Designing a minibinder against ribosomal protein uS8

The target is bacterial uS8, a protein of the small ribosomal subunit.

Target sequence: MSMQDPLADMLTRIRNAQMAEHASVEMPSSKVKAAVAKVLKEEGYITDARVEGEIQKTLIIDLKYYEGKPVIENLKRSSRPGLRTYAGKEGLPKVKGGLGIAIVSTNKGVMTDRAARAAGVGGEILCTVF

Starting binder, a helical chain of 66 residues: DEEDEIIDYMFDQMGEYAYYLRKKGKLSIRLRNLFFKFYDYKENGGEFDDALDVYIEFMKELKKLQ

Backbone model:
């Protein structure tokens, strides 16, 4: 796991924890990871996300399952340090016809493609979820 | 053409229902699979009647939640 892309590491940890049917997953916290987790919670993909610790902060994500399966079916890293992906408000993707989301870093914060479109902004496509 | 417009309308409608239900924790595996089946027909150029059958089944399943 490369720490050159901490967000890719986050998505991999979530994916692995779901495969193992764990109730939660932990990782070193960062502002971007916490912002992404907040969107995942607001979108109903995870039960909760919290940051613990004072000096070395840990992000703890409570995973969500429904009908015996993980609520998150797919997590895909879009923008990477070596190949950034941007879109204007008109080019924001619809993930699985709108069922899923793209998580977008904008000048107004980290938000979904739906929220970015409504706010009239574009940004960097961090990842997609469905 | 008219069939493509109807397909787009049905897909947009299904997508809004599926999104709402997913956010509320009420999107059943059955409804989700039906939506993905319609999505696959739309993306791969499936037969109109097959897509219509999926749409009808989706709406039937949706009514069970009301």
């Amino acid at each position: 796991m490369s720490m050159q892309d901490p967000l890719a590491d986050m998505l991999t940890r979530i994916r692995n924890a779901q495969m193992a049917e764990h109730a939660s997953v932990e990782m070193p916290s960062s502002k971007v990871k916490a912002a992404v987790a907040k969107v995942l919670k607001e979108e109903g993909y995870i039960t909760d996300a919290r940051v613990e610790g004072e000096i070395q902060k840990t992000l703890i994500i409570d995973l969500k399952y429904y009908e015996g399966k993980p609520v998150i079916e797919n997590l895909k890293r879009s923008s990477r340090p070596g190949l950034r992906t941007y879109a204007g408000k008109e080019g924001l993707p619809k993930v699985k016809g709108g069922l899923g989301i793209a998580i977008v870093s904008t000048n107004k914060g980290v938000m979904t493609d739906r929220a970015a479109r409504a706010a009239g902004v574009g940004g960097e496509i961090l990842c997609t979820v469905f | 053409d008219e069939e493509d417009e109807i397909i787009d309308y049905m897909f947009d409608q299904m997508g809004e229902y599926a999104y709402y239900l997913r956010k509320k924790g009420k999107l059943s595996i059955r409804l989700r699979n039906l939506f993905f089946k319609f999505y696959d027909y739309k993306e791969n150029g499936g037969e109109f009647d097959d897509a219509l059958d999926v749409y009808i089944e989706f709406m039937k399943e949706l009514k069970k939640l009301q």

The site centres on the target loop K96, G97, G98 and L99, with the charged E43, E73 and R114 around it and another loop carrying Y66, E67 and K69. All structures and binding effects here are computed predictions, not laboratory measurements. Each mutant is compared with the parent, the best design so far. Residues below belong to the binder unless marked as the target's.

1. What verdict would you give L27F, R32S and F36R for binding? Result: Unfavourable; predicted binding falls sharply. In the parent, L27 touches target L99, R32 forms a salt bridge with target E73, and F36 rests against target K96, L99 and F130. The mutant cannot be placed reliably, so its contacts are unknown and no single replacement can be blamed.

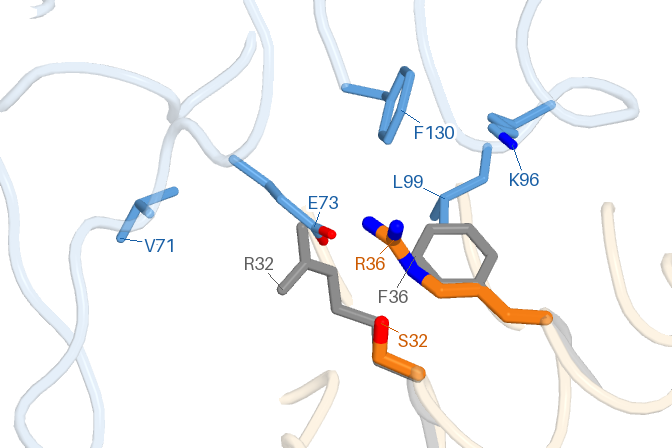
F36R and R32S overlaid on the parent's pose near target V71, E73, K96, L99 and F130, with old side chains gray, new ones orange and target residues blue. Dashes in these pictures mark polar contacts in a single prediction; only those that persist from model to model count as bonds in the text.

2. Do Y19R and F36Y strengthen the binder's hold? Result: Yes, modelled binding strengthens, and both are kept. In helix 1, position 19 trades a hydrogen bond to target E43 for one to the target's G98 backbone, though arginine brings like charge near target R114. In helix 2, Y36 leaves target F130 and hydrogen-bonds to target E73, which phenylalanine cannot do. Either new bond may help offset the salt bridges that E16 and K23 lose.

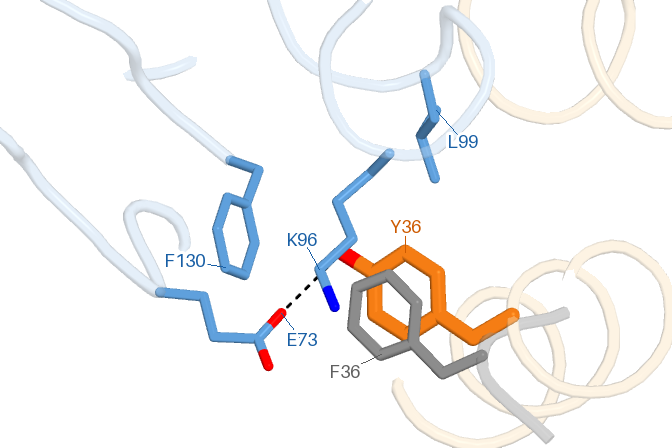
F36Y beside target E73, K96, L99 and F130.

3. Where does the mutant with G15V and Y39W land relative to the parent? Result: Above it in predicted binding, so both carry forward. V15 reaches target G98, where glycine had no stable contact, and W39 lays a larger ring against the same target K96 and G97. Salt bridges also form from E16 to target R114 and from R19 to target E43. Together, the bulkier side chains probably cover the glycine-rich loop better.

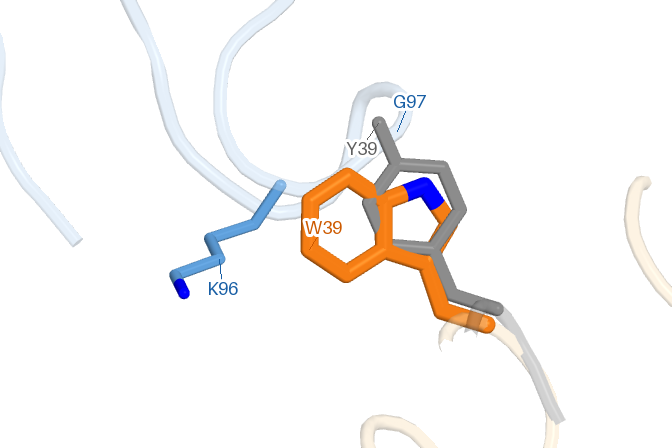
Y39W beside target K96 and G97.

4. Does F11H weaken or strengthen the grip? Result: Neither; the computed grip is essentially unchanged, and F11 stays. Histidine keeps this helix 1 contact with target G97 and adds a hydrogen bond to its backbone, without evident benefit.

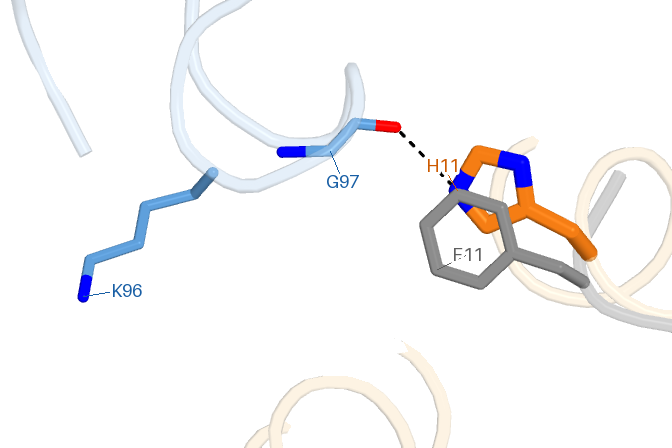
F11H beside target K96 and G97.

5. Does F11N make this a weaker binder? Result: No, it is predicted to be stronger and becomes the parent. Asparagine exchanges ring packing for a hydrogen bond to the target's G97 backbone, while V15 gains contact with target L99 and F35 with target G97. Histidine also makes that bond, so asparagine's smaller size may be what improves the fit.

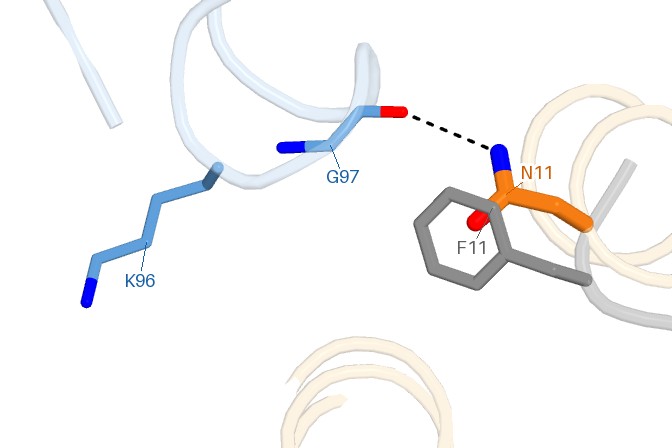
F11N beside target K96 and G97.

6. Is the mutant with K23R, Y41D and L62Y predicted to be the better binder? Result: Yes, and all three are kept. K23 lies against target E43 and makes a backbone hydrogen bond to target K64, whereas R23 only grazes that region. Positions 41 in helix 2 and 62 in helix 3 have no lasting target contact before or after. The contacts do not explain the gain.

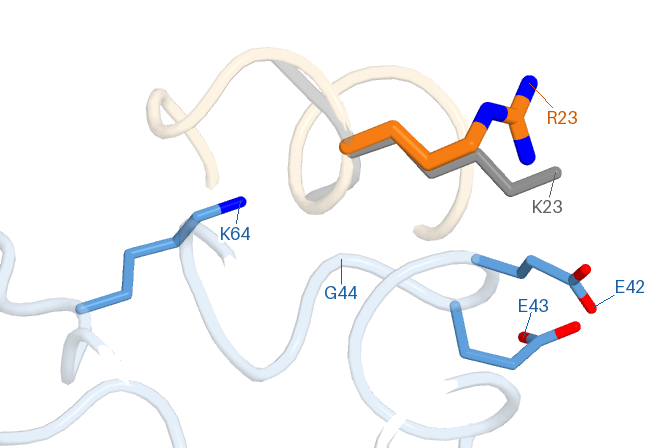
K23R near target E42, E43, G44 and K64.

7. How would you judge I29F for binding? Result: Neutral; predicted binding is flat, and I29 stays. At the start of helix 2, the ring keeps contact with target K69 and adds target Y66, but a backbone hydrogen bond to target E67 disappears. These changes may cancel.

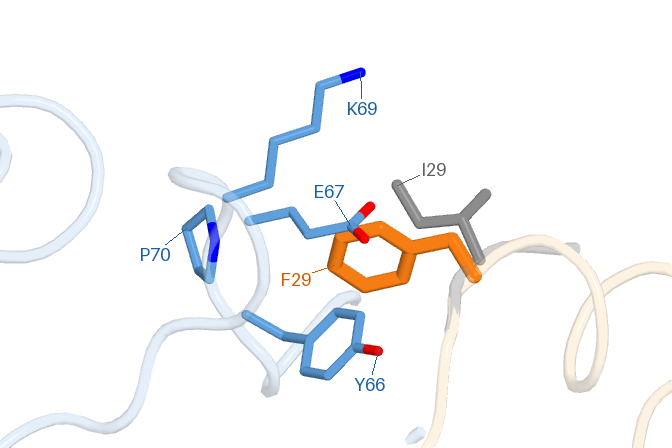
I29F near target Y66, E67, K69 and P70.

8. Does D50T tighten the hold on the target? Result: No, modelled binding stays roughly where it was, and D50 remains. Neither side chain engages the target from this helix 3 position.

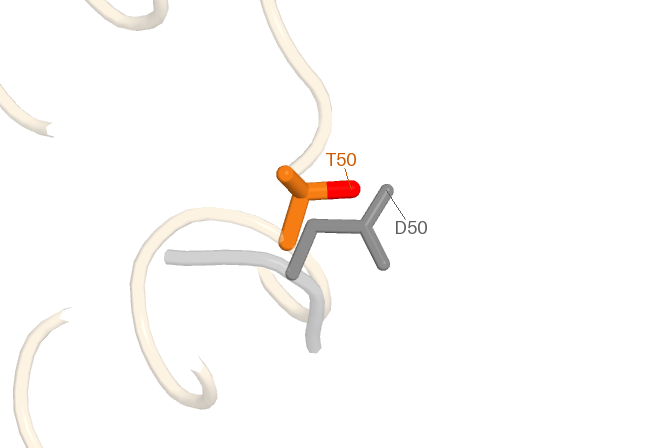
D50T, with no target residue near enough to draw.

9. Where do E16Q, R23E and R32V place the binder relative to the parent? Result: Far below it in predicted binding, so none is kept. Q16 loses the salt bridge to target R114, and V32 gives up the one to target E73, touching target L99 instead. E23 makes a backbone hydrogen bond to target K64 but puts negative charge near an acidic patch. Poorer charge pairing is a plausible shared cause.

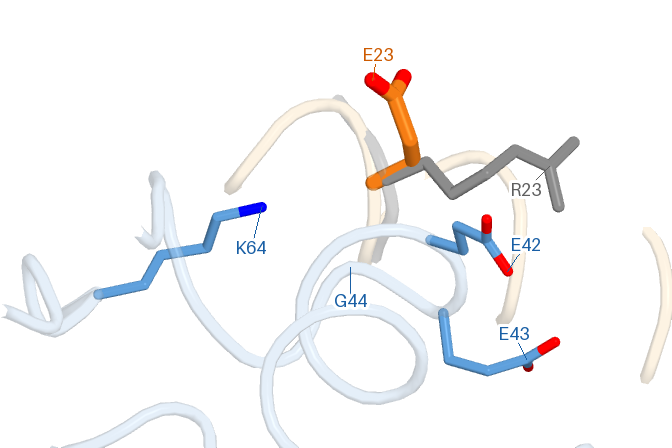
R23E near target E42, E43, G44 and K64.

10. Do E16D and S28T loosen or tighten the grip? Result: Neither; the predicted grip is about the same, and the parent stands. The shorter D16 scarcely reaches target R114, while loop residue T28 settles against target Y66, which serine only brushes. Either the E16 salt bridge is dispensable or the new contact compensates.

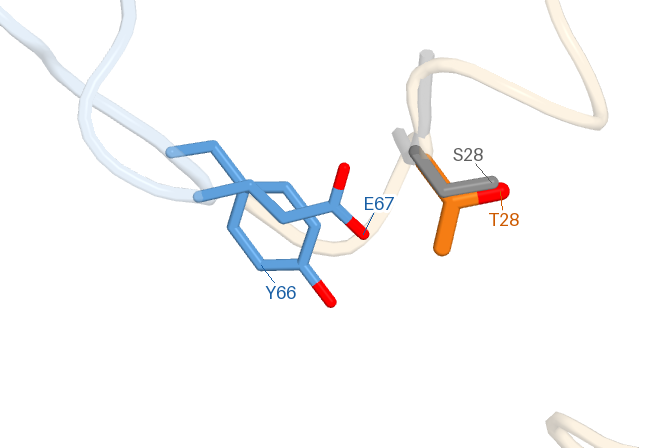
S28T beside target Y66 and E67.

11. Do I29F, D50T and D53N make a weaker binder? Result: No, computed binding is about level, and none is adopted. F29 again touches target K69 and loses the backbone bond to target E67. Positions 50 and 53 in helix 3 remain off the interface.

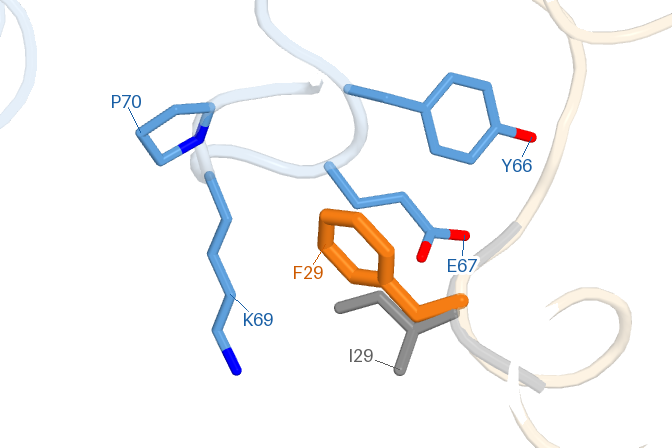
I29F near target Y66, E67, K69 and P70.

12. Are R22G and R23K predicted to give a better binder? Result: No, a far worse one, and both are dropped. From helix 1, R22 forms a salt bridge with target E43 and hydrogen-bonds to target Y45 and the target backbone at E43 and L99. Glycine erases this network and may also loosen the helix. K23 touches target E43, while R32 loses its salt bridge to target E73. Removing R22 is the likeliest cause, though it is not tested alone.

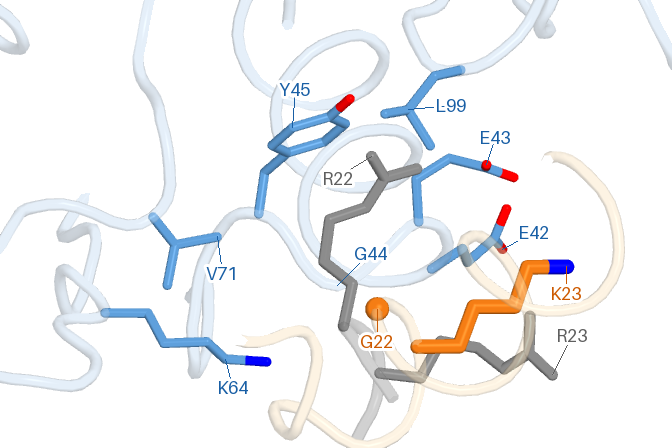
R22G and R23K among target E42, E43, G44, Y45, K64, V71 and L99.

13. What is your verdict on R19Q, I29F and R32Y? Result: Unfavourable; predicted binding drops steeply, and the parent stays. Q19 hydrogen-bonds to target G98 and R114, and Y32 to target E73, but the salt bridges both arginines made are gone, as is the bond from Y36 to target E73. F29 retains target E67 and K69. Since I29F alone is neutral, suspicion falls on losing one or both arginines.

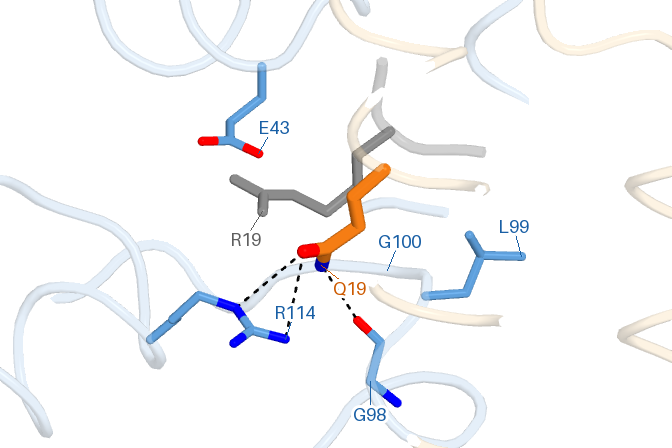
R19Q near target E43, G98, L99, G100 and R114.

14. Do R23L and Y36L strengthen the hold? Result: No, modelled binding gets much weaker, and neither is kept. L23 lies against target E43 and G44. L36 touches target K96 and L99 but cannot hydrogen-bond to target E73, and V15 and A18 lose target L99. Leucine may suit these acidic surroundings poorly at one or both positions.

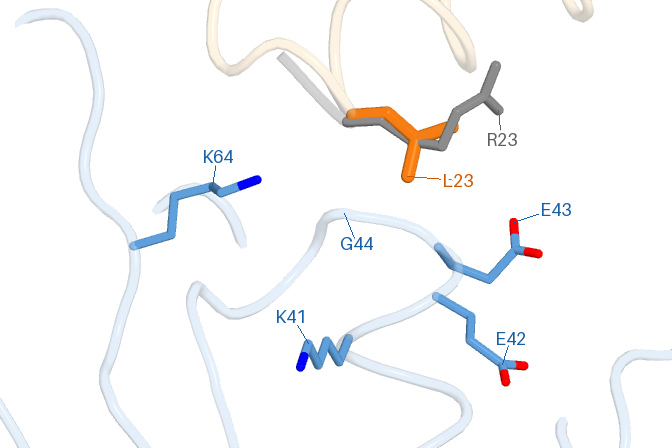
R23L near target K41, E42, E43, G44 and K64.

15. Where does L27V land against the parent? Result: Far below it in computed binding, so L27 stays. Leucine only skims target Y66, whereas valine contacts target Y66 and V71, and R32 shifts toward the target's V71 backbone, losing its packing against target E73. These contacts hardly explain so large a loss; the short, beta-branched valine may distort the binder's loop.

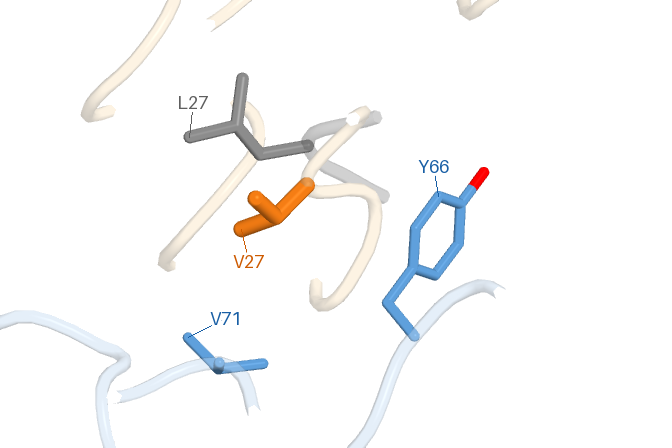
L27V beside target Y66 and V71.

16. Do N11L, Y36F and W39Y weaken or strengthen the grip? Result: Neither; the expected grip is much the same, and the parent is retained. L11 loses the hydrogen bond to target G97, F36 trades the bond to target E73 for contact with target L99 and F130, and Y39 still covers target K96 and G97. Nonpolar packing may make up for the lost bonds.

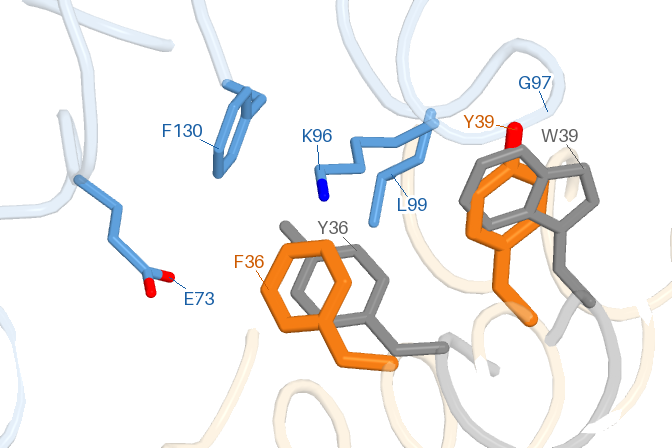
Y36F and W39Y near target E73, K96, G97, L99 and F130.

17. Does L27Y make the binder weaker? Result: No, predicted binding is essentially unchanged, and L27 remains. Tyrosine rests more fully against target Y66 for no gain. Like leucine, it lacks valine's beta branch, which fits the idea that loop shape matters here.

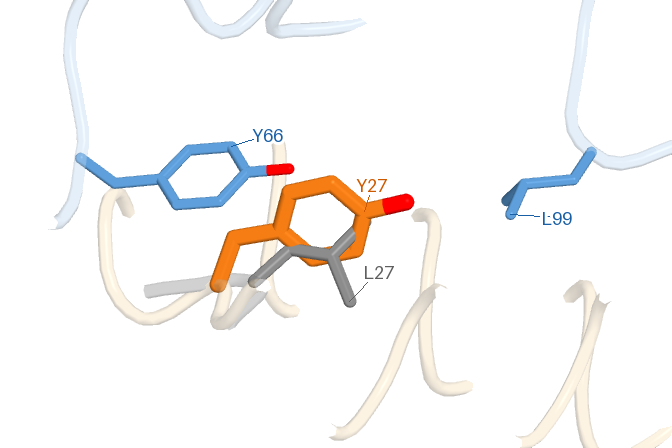
L27Y near target Y66 and L99.

The best design is mutant 6, predicted to bind far better than the start. It carries F11N, G15V, Y19R, K23R, F36Y, Y39W, Y41D and L62Y.

Final sequence: DEEDEIIDYMNDQMVEYARYLRRKGKLSIRLRNLFYKFWDDKENGGEFDDALDVYIEFMKEYKKLQ

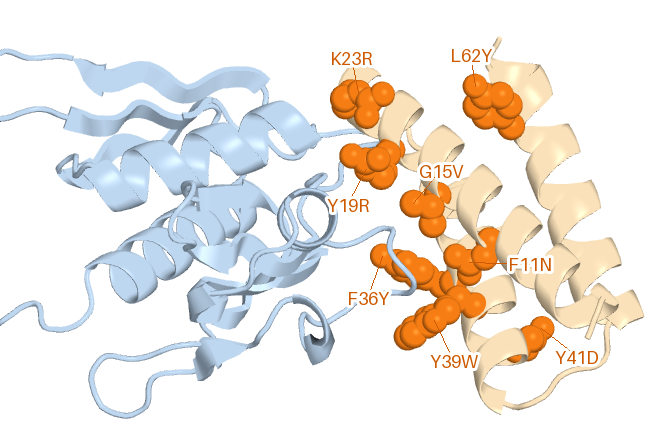
The final complex, with the target pale blue, the binder pale orange and side chains that differ from the start as orange spheres.

The predictions favour a binder that closely covers the target loop from K96 to L99. That means a small hydrogen-bonding asparagine at 11, compact nonpolar side chains at 15 and 18, and aromatic rings at 35, 36 and 39. Among the gains, only that of F11N is traced to a single replacement.

Around the loop, they favour arginines facing the target's glutamates: R19 and R22 toward target E43, and R32 toward target E73. E16 pairs with target R114 and I29 meets target E67 and K69, but both positions appear more tolerant. The predictions argue against valine at 27 and, on the evidence of combined replacements, against removing those arginines or the ring at 36. Extra contact with target Y66 brings no predicted gain.